The surface this binder covers is a mostly helical face of large ribosomal subunit protein uL22 from Bacteria division TA06, together with adjoining loops and a strand. The binder is a 65-residue miniprotein that lays two helices against it. All structures and binding outcomes here come from prediction, not measurement.

Target sequence: MEARAVSRFVRVSPRKARAVVDLIRGKDVSEALTVLKFLRRRAGKFVEKVVKSAASNAIDIAGKNKLDMDRLYIKEARVDEGARMKRFRPRAYGRASMIRHRTSHITVVVEEKKA

Starting binder: GEEEEEAEELEEDREELLEMMLDLLEAYRRGGISAEELMSYMRILYKYYREVAEDAEAAAAAAHQ

Predicted complex (target, then binder):
Amino acid sequence: MEARAVSRFVRVSPRKARAVVDLIRGKDVSEALTVLKFLRRRAGKFVEKVVKSAASNAIDIAGKNKLDMDRLYIKEARVDEGARMKRFRPRAYGRASMIRHRTSHITVVVEEKKA
Amino acid sequence: GEEEEEAEELEEDREELLEMMLDLLEAYRRGGISAEELMSYMRILYKYYREVAEDAEAAAAAAHQ
Repeated sequence: MEARAVSRFVRVSPRKARAVVDLIRGKDVSEALTVLKFLRRRAGKFVEKVVKSAASNAIDIAGKNKLDMDRLYIKEARVDEGARMKRFRPRAYGRASMIRHRTSHITVVVEEKKA
Repeated sequence: GEEEEEAEELEEDREELLEMMLDLLEAYRRGGISAEELMSYMRILYKYYREVAEDAEAAAAAAHQ
């Protein structure tokens, strides 16, 4: 059985998000969450949320007490490019400037391990 | 201009990728991950770090034109 979660328009650049998903692709969900907790960065937190959502969806589909998170692994993790977003950045001498940040759509698919 | 904005975005990406590498190194030092795991993660993160750093330098150079 498998389940997925998608987080759209996440305020993290696709390249940073891809770096994080590459760290966890193919891992057991519990191992992935451990790695993501070591990453004390925004990108890690966004990916962690999506992983947890995918796992929760799998547990919901399987039914209460039918599936333990330890039986799930990350079958697929990918990042698609979202729109750029504008934000203001304070600068020296009381000035502010406008910067653009790319956004991401993060997809995680979890699947029950064999045997 | 747009080149300066791109350079700042890339610099932020570069800094965060570096911080991730440092986070994982600390995890290794504390026994949270193995040396083999650390090497695998660093290869992945360093690839992205290099790509962003090169793009940031190119964007910064273009901003001075």

On the target, the basic residues R15, K16, R41, R100 and R102 lie beside a nonpolar stretch formed by V20, L23, V35, F38 and L39. Each trial mutates the incumbent, meaning the best binder so far, and is compared with it.

## Trial 1: D13E

The predicted affinity conferred by D13E about equals that of the incumbent. In the binder's first helix, D13 hydrogen-bonds to target S13 and forms a salt bridge with target K16. The longer glutamate keeps the hydrogen bond and moves its salt bridge to target R15, while binder E9 loses a hydrogen bond to the backbone of target R102. Gains and losses may cancel, and the mutation is not kept.

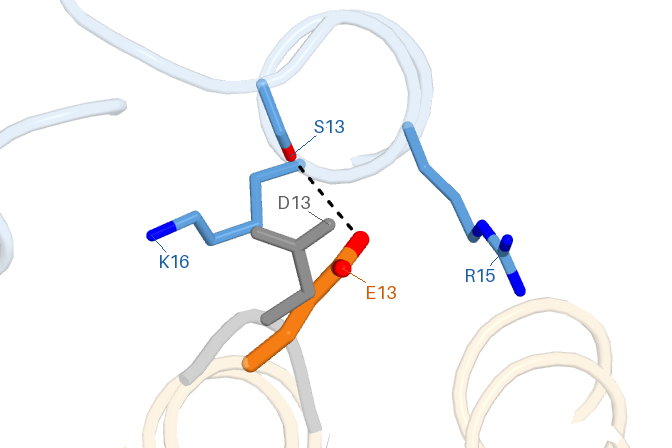
D13E beside target S13, R15 and K16, with the old side chain in gray, the new one in orange and target residues in blue. Throughout, dashed lines are the polar contacts of just the one model drawn; the text goes by what most predictions agree on, which may be fewer bonds.

## Trial 2: E2Q, E5A, L24T, Y41R

Applied together, E2Q, E5A, L24T and Y41R are predicted to be highly detrimental to binding. Near the binder's N-terminus, Q2 gives up the salt bridge with target R100, and A5 meets target I99. The smaller, polar T24 no longer reaches target L39. In the second helix, arginine at 41 still touches target L23 and V35 but loses the tyrosine's hydrogen bond to target K27. Making these nonpolar contact sites more polar is a plausible cause, though no mutation is isolated.

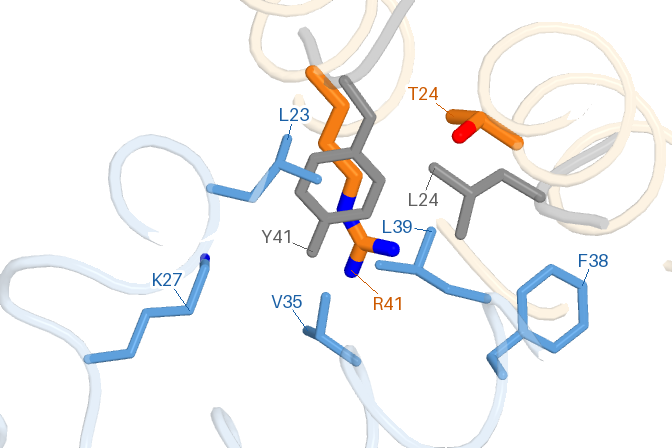
Y41R and L24T with target L23, K27, V35, F38 and L39.

## Trial 3: Y48Q

With Y48Q, the binder is expected to bind less strongly. Y48, in the second helix, lies across target R15, R18, A19 and D22 and hydrogen-bonds to D22. Glutamine retains only the contact with A19. It probably cannot replace a broad ring that covers the nonpolar stems of arginines while presenting a hydroxyl to an acid.

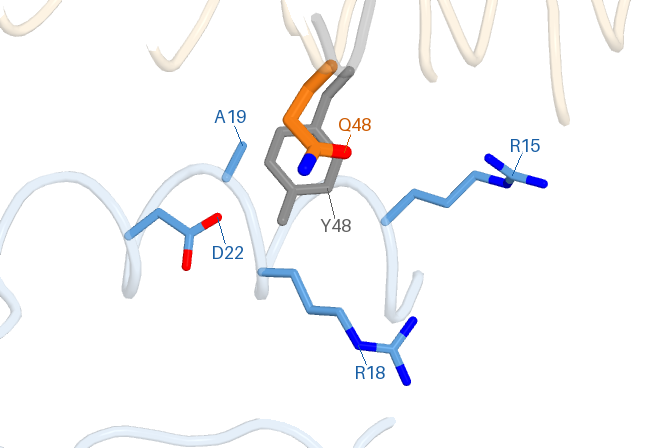
Y48Q with target R15, R18, A19 and D22.

## Trial 4: Y41W

The change is Y41W, and the predicted hold on the target is looser. Tryptophan touches target L23, K27 and V35, just as tyrosine does, but makes no hydrogen bond to K27. That loss, or an awkward fit of the larger ring, may explain the result.

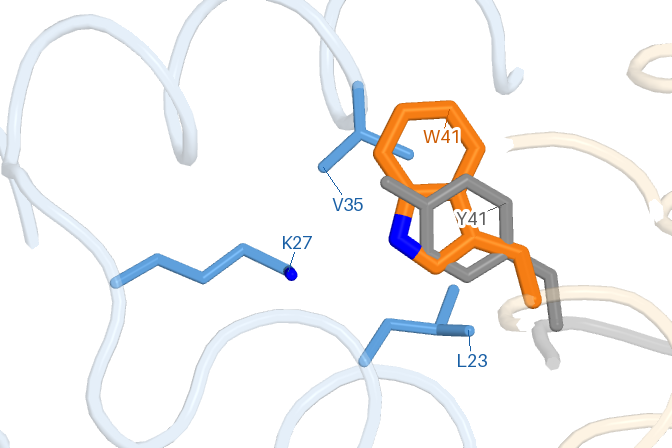
Y41W with target L23, K27 and V35.

## Trial 5: A27N

The computed affinity conferred by A27N trails that of the incumbent. Both residues sit late in the first helix against target F38, so the contacts do not explain the drop. Asparagine is more polar than alanine and less favorable in helices, and either property could matter.

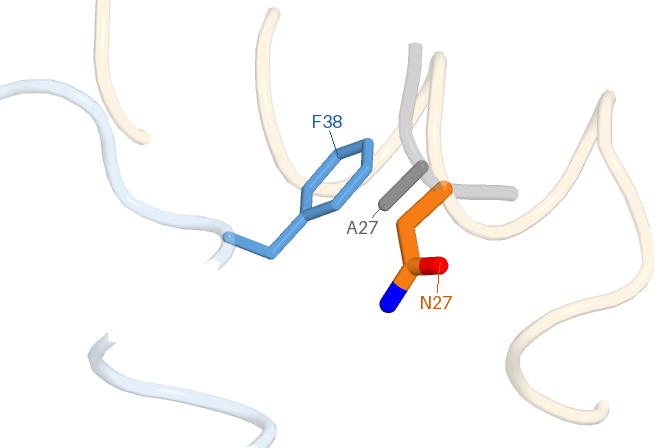
A27N with target F38.

## Trial 6: E2Y, L17Y, G32V, V52N

The combination of E2Y, L17Y, G32V and V52N is predicted to be detrimental to binding. Y17 gains contact with target R15 and K16, and V32, in the binder's loop, with target F38. However, Y2 loses the salt bridge to target R100, and N52 only grazes target R15. Hydrogen bonds from binder E9 and D13 also disappear, as does binder M20's contact with target V20. New contacts can come at the expense of existing ones, although the responsible mutation is unclear.

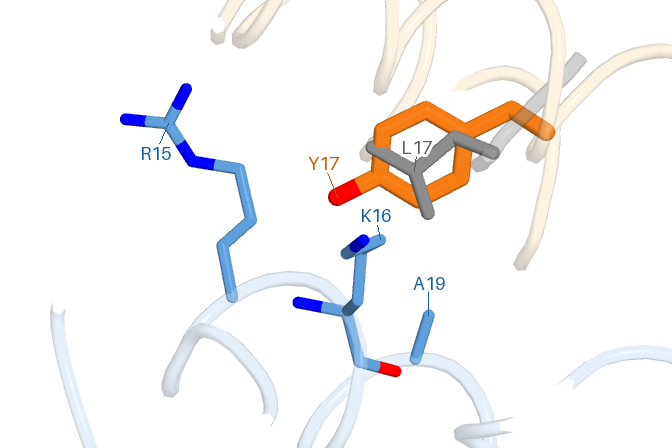
L17Y with target R15, K16 and A19.

## Trial 7: E2A

Carrying E2A, the binder is expected to bind about as strongly as before. Alanine abandons the salt bridge with target R100 and makes no lasting contact of its own. An ion pair at a helix end, probably exposed to water, seems to contribute little. Losing it is therefore unlikely to explain trials 2 and 6 by itself. The incumbent keeps E2.

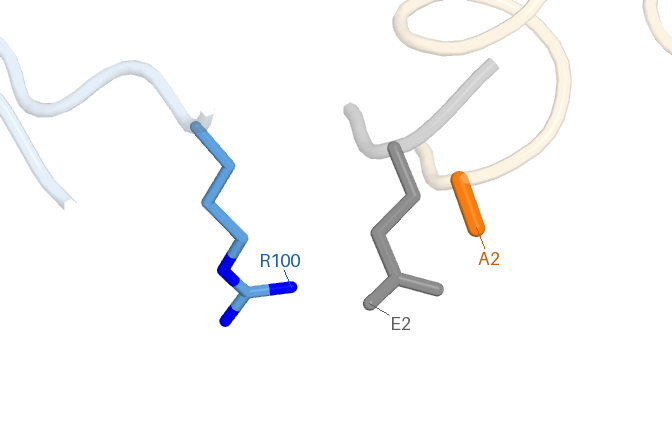
E2A with target R100.

## Trial 8: V52G

V52G loosens the predicted hold on the target. Valine in the second helix rests against target R15, whereas glycine hardly reaches it. New contacts elsewhere, binder E8 with target R89 and binder L17 with target R15, do not compensate. Removing the side chain probably costs both packing and helix stability.

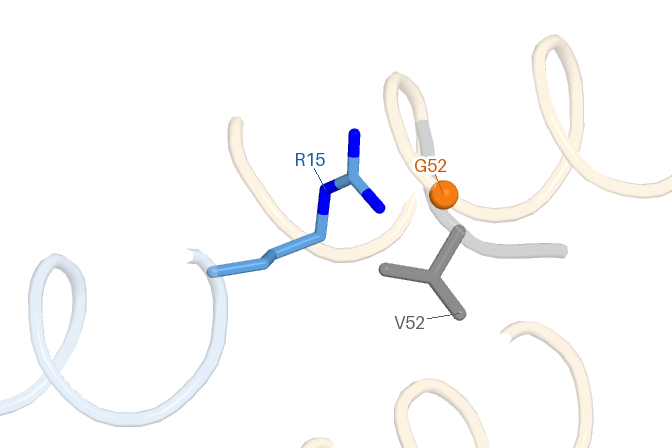
V52G with target R15.

## Trial 9: E9F, E19L, L24Y, V52A

The predicted affinity conferred by E9F, E19L, L24Y and V52A exceeds that of the incumbent. Where L24 touches only target L39, Y24 spreads over target L23, V35, F38 and L39 and hydrogen-bonds to the backbone of V35. A large ring with a polar tip suits a nonpolar patch with an accessible backbone group.

F9 trades the glutamate's backbone hydrogen bond to target R102 for contact with target R100 and H101. L19 stays against target R41 without a salt bridge, and A52, unlike glycine, maintains contact with target R15. Elsewhere, binder D13 gains a salt bridge to target R15, and binder Y41 loses touch with target K27. Y24 is an appealing explanation, but its share cannot be separated. All four mutations are carried forward.

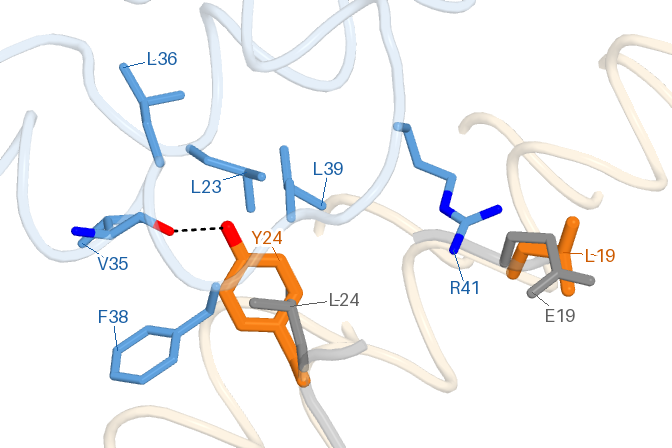
L24Y and E19L with target L23, V35, L36, F38, L39 and R41.

## Trial 10: D13E

Applied to this incumbent, D13E is predicted to be beneficial for binding. Aspartate here forms salt bridges with target R15 and K16. Glutamate keeps only the one to R15, but preserves the hydrogen bond to target S13 and fits closely against all three residues. Binder E6 loses a salt bridge with target R84.

The same mutation is neutral in trial 1, so its value depends on the surrounding sequence. Perhaps the extra reach pays off now that position 9 has no hydrogen bond to lose. E13 joins the incumbent.

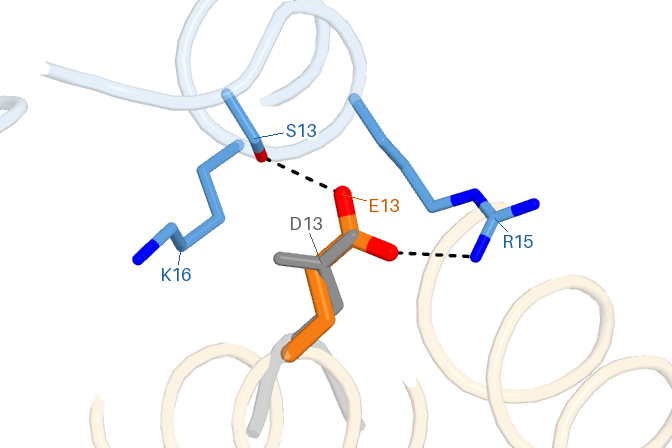
D13E with target S13, R15 and K16.

## Trial 11: Y41F

With Y41F, the binder is expected to bind about as strongly. Both rings lie against target L23 and V35. The hydrogen bond to target K27 is already absent from this incumbent, which probably makes the hydroxyl dispensable. Y41 is retained.

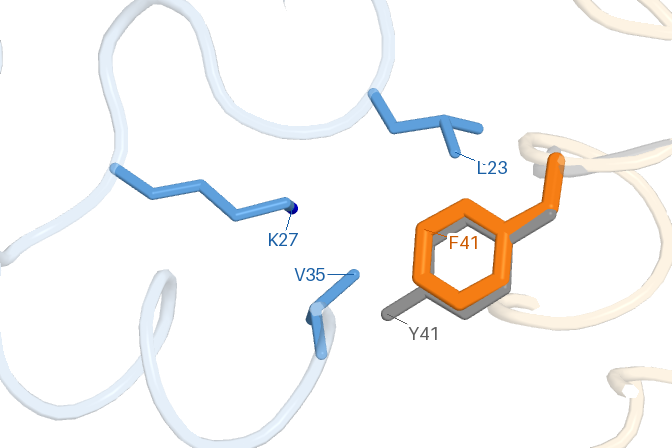
Y41F with target L23, K27 and V35.

## Trial 12: E5L

E5L leaves the modelled hold neither clearly tighter nor looser. The incumbent's E5 forms a salt bridge with target R100, while leucine touches target M98 instead. As at position 2, this end of the helix appears tolerant. The mutation is not kept.

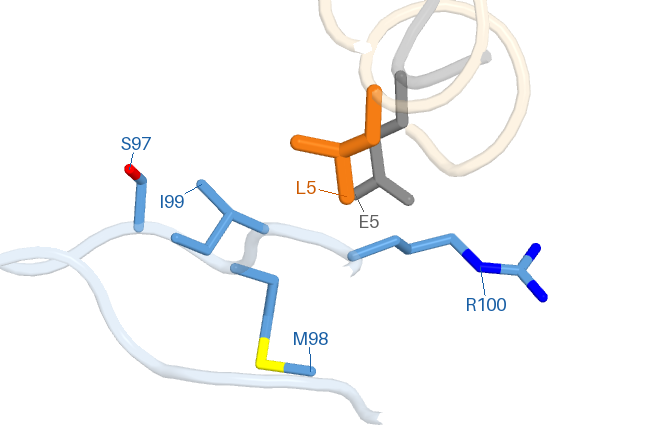
E5L with target S97, M98, I99 and R100.

## Trial 13: M20L, L45W, Y48W, E51Q

The predicted affinity conferred by M20L, L45W, Y48W and E51Q falls far below that of the incumbent. L20 keeps target K16 and V20 but loses L39 and R41, which the longer methionine reaches. W45 loses the leucine's contact with target L23. W48 preserves most of the tyrosine's interactions, and Q51 adds a hydrogen bond to target R15, while binder E13 loses its bond to target S13. Disrupted central packing at 20 and 45 is a reasonable suspect, though neither is tested alone.

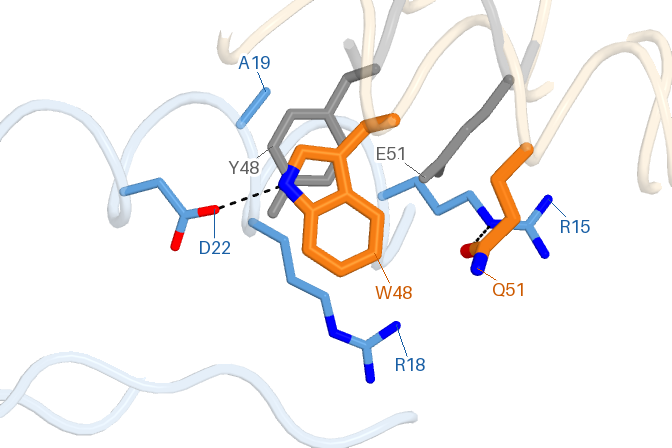
Y48W and E51Q with target R15, R18, A19 and D22.

## Trial 14: E5D, E13R, D23E, L45I

Together, E5D, E13R, D23E and L45I are predicted to be severely detrimental to binding. The variant has no reliable placement on the target, so only the old contacts can guide us. Arginine at 13 would bring positive charge toward target R15 and K16. Binder D23 touches target L39, hydrogen-bonds to the backbone of target R40 and pairs with target R41, an arrangement that a longer acid might upset. D5 and I45 also reshape side chains facing target R100 and L23, respectively.

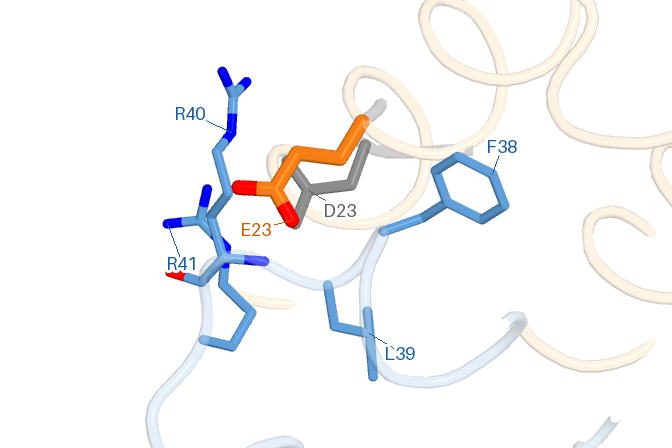
D23E with target F38, L39, R40 and R41, the variant overlaid on the earlier design's pose.

## Trial 15: E5Q, F9H, K47E, Y48L

Given E5Q, F9H, K47E and Y48L, the binder is expected to bind far less strongly. Again, no trustworthy pose emerges. L48 lacks the ring and hydroxyl that trial 3 suggests are useful, and E47 could put negative charge near target D22. H9 replaces a phenylalanine that now lies against target S13 and R102, and Q5 removes a charge paired with target R100. Their separate effects are unknown.

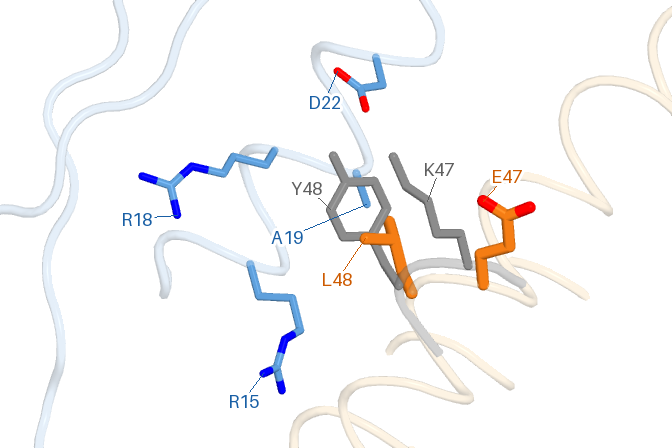
Y48L and K47E with target R15, R18, A19 and D22, the variant overlaid on the earlier design's pose.

## Trial 16: E2R, E13M, I33F, I44A

The changes are E2R, E13M, I33F and I44A, and the predicted hold is much looser. With the binding mode uncertain, any explanation is tentative. M13 removes the acid serving target S13 and R15, and R2 could repel target R100. A44 shortens a side chain that touches target D22 and L23, while F33 enlarges a loop residue beside target F38.

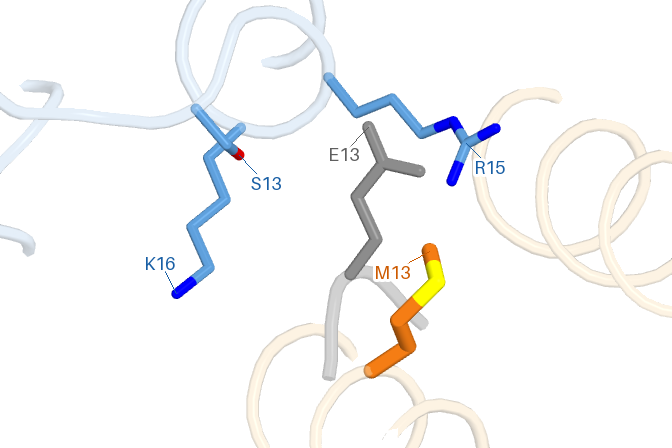
E13M with target S13, R15 and K16.

## Trial 17: E13D, L22A, Y24M, A27K

The computed affinity conferred by E13D, L22A, Y24M and A27K trails the incumbent's by a wide margin. M24 keeps target F38 and L39 but loses L23, V35 and the backbone hydrogen bond. Binder K27 sets a charged side chain against target F38, and binder position 22 has no persistent target contact either way. D13 forms salt bridges with target R15, K16 and R102, so additional ion pairs do not ensure a better prediction. Reversing trial 10 and losing Y24 may both contribute.

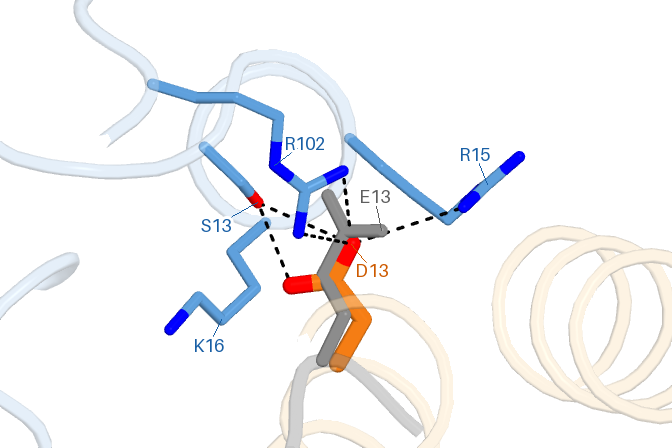
E13D with target S13, R15, K16 and R102.

## What this target wants

The best design comes from trial 10 and carries E9F, D13E, E19L, L24Y and V52A. It is predicted to bind far better than the starting binder, with a confidently modelled interface.

Final binder: GEEEEEAEFLEEEREELLLMMLDYLEAYRRGGISAEELMSYMRILYKYYREAAEDAEAAAAAAHQ

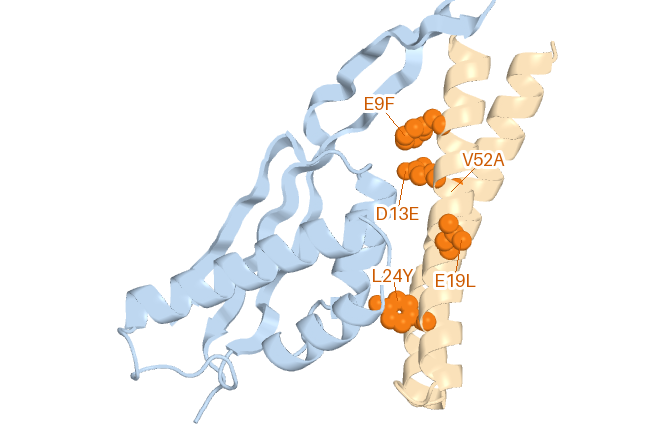
The final complex, with the target in pale blue, the binder in pale orange and side chains that differ from the start as orange spheres.

The predictions favor nonpolar coverage of target L23, V35, F38 and L39, with acids facing the neighboring basic residues. On the binder, that means tyrosine at 24, tyrosine or phenylalanine at 41, and alanine at 27. Binder M20, I33, I44 and L45 complete this packing, though they are only changed in groups.

Against target R15 and its neighbors, the predictions favor binder Y48, glutamate at 13 in the final sequence, and a small nonpolar side chain at 52. Binder E16, D23 and D55 pair with target K16, R41 and R15, respectively. F9 and L19 belong to the improved combination, but their individual value is unknown. Positions 2 and 5 each tolerate losing their acid.

The predictions disfavor glutamine at 48, tryptophan at 41, asparagine at 27 and glycine at 52. Less directly, they caution against removing the acid at 13 or trading central nonpolar contacts for polar ones.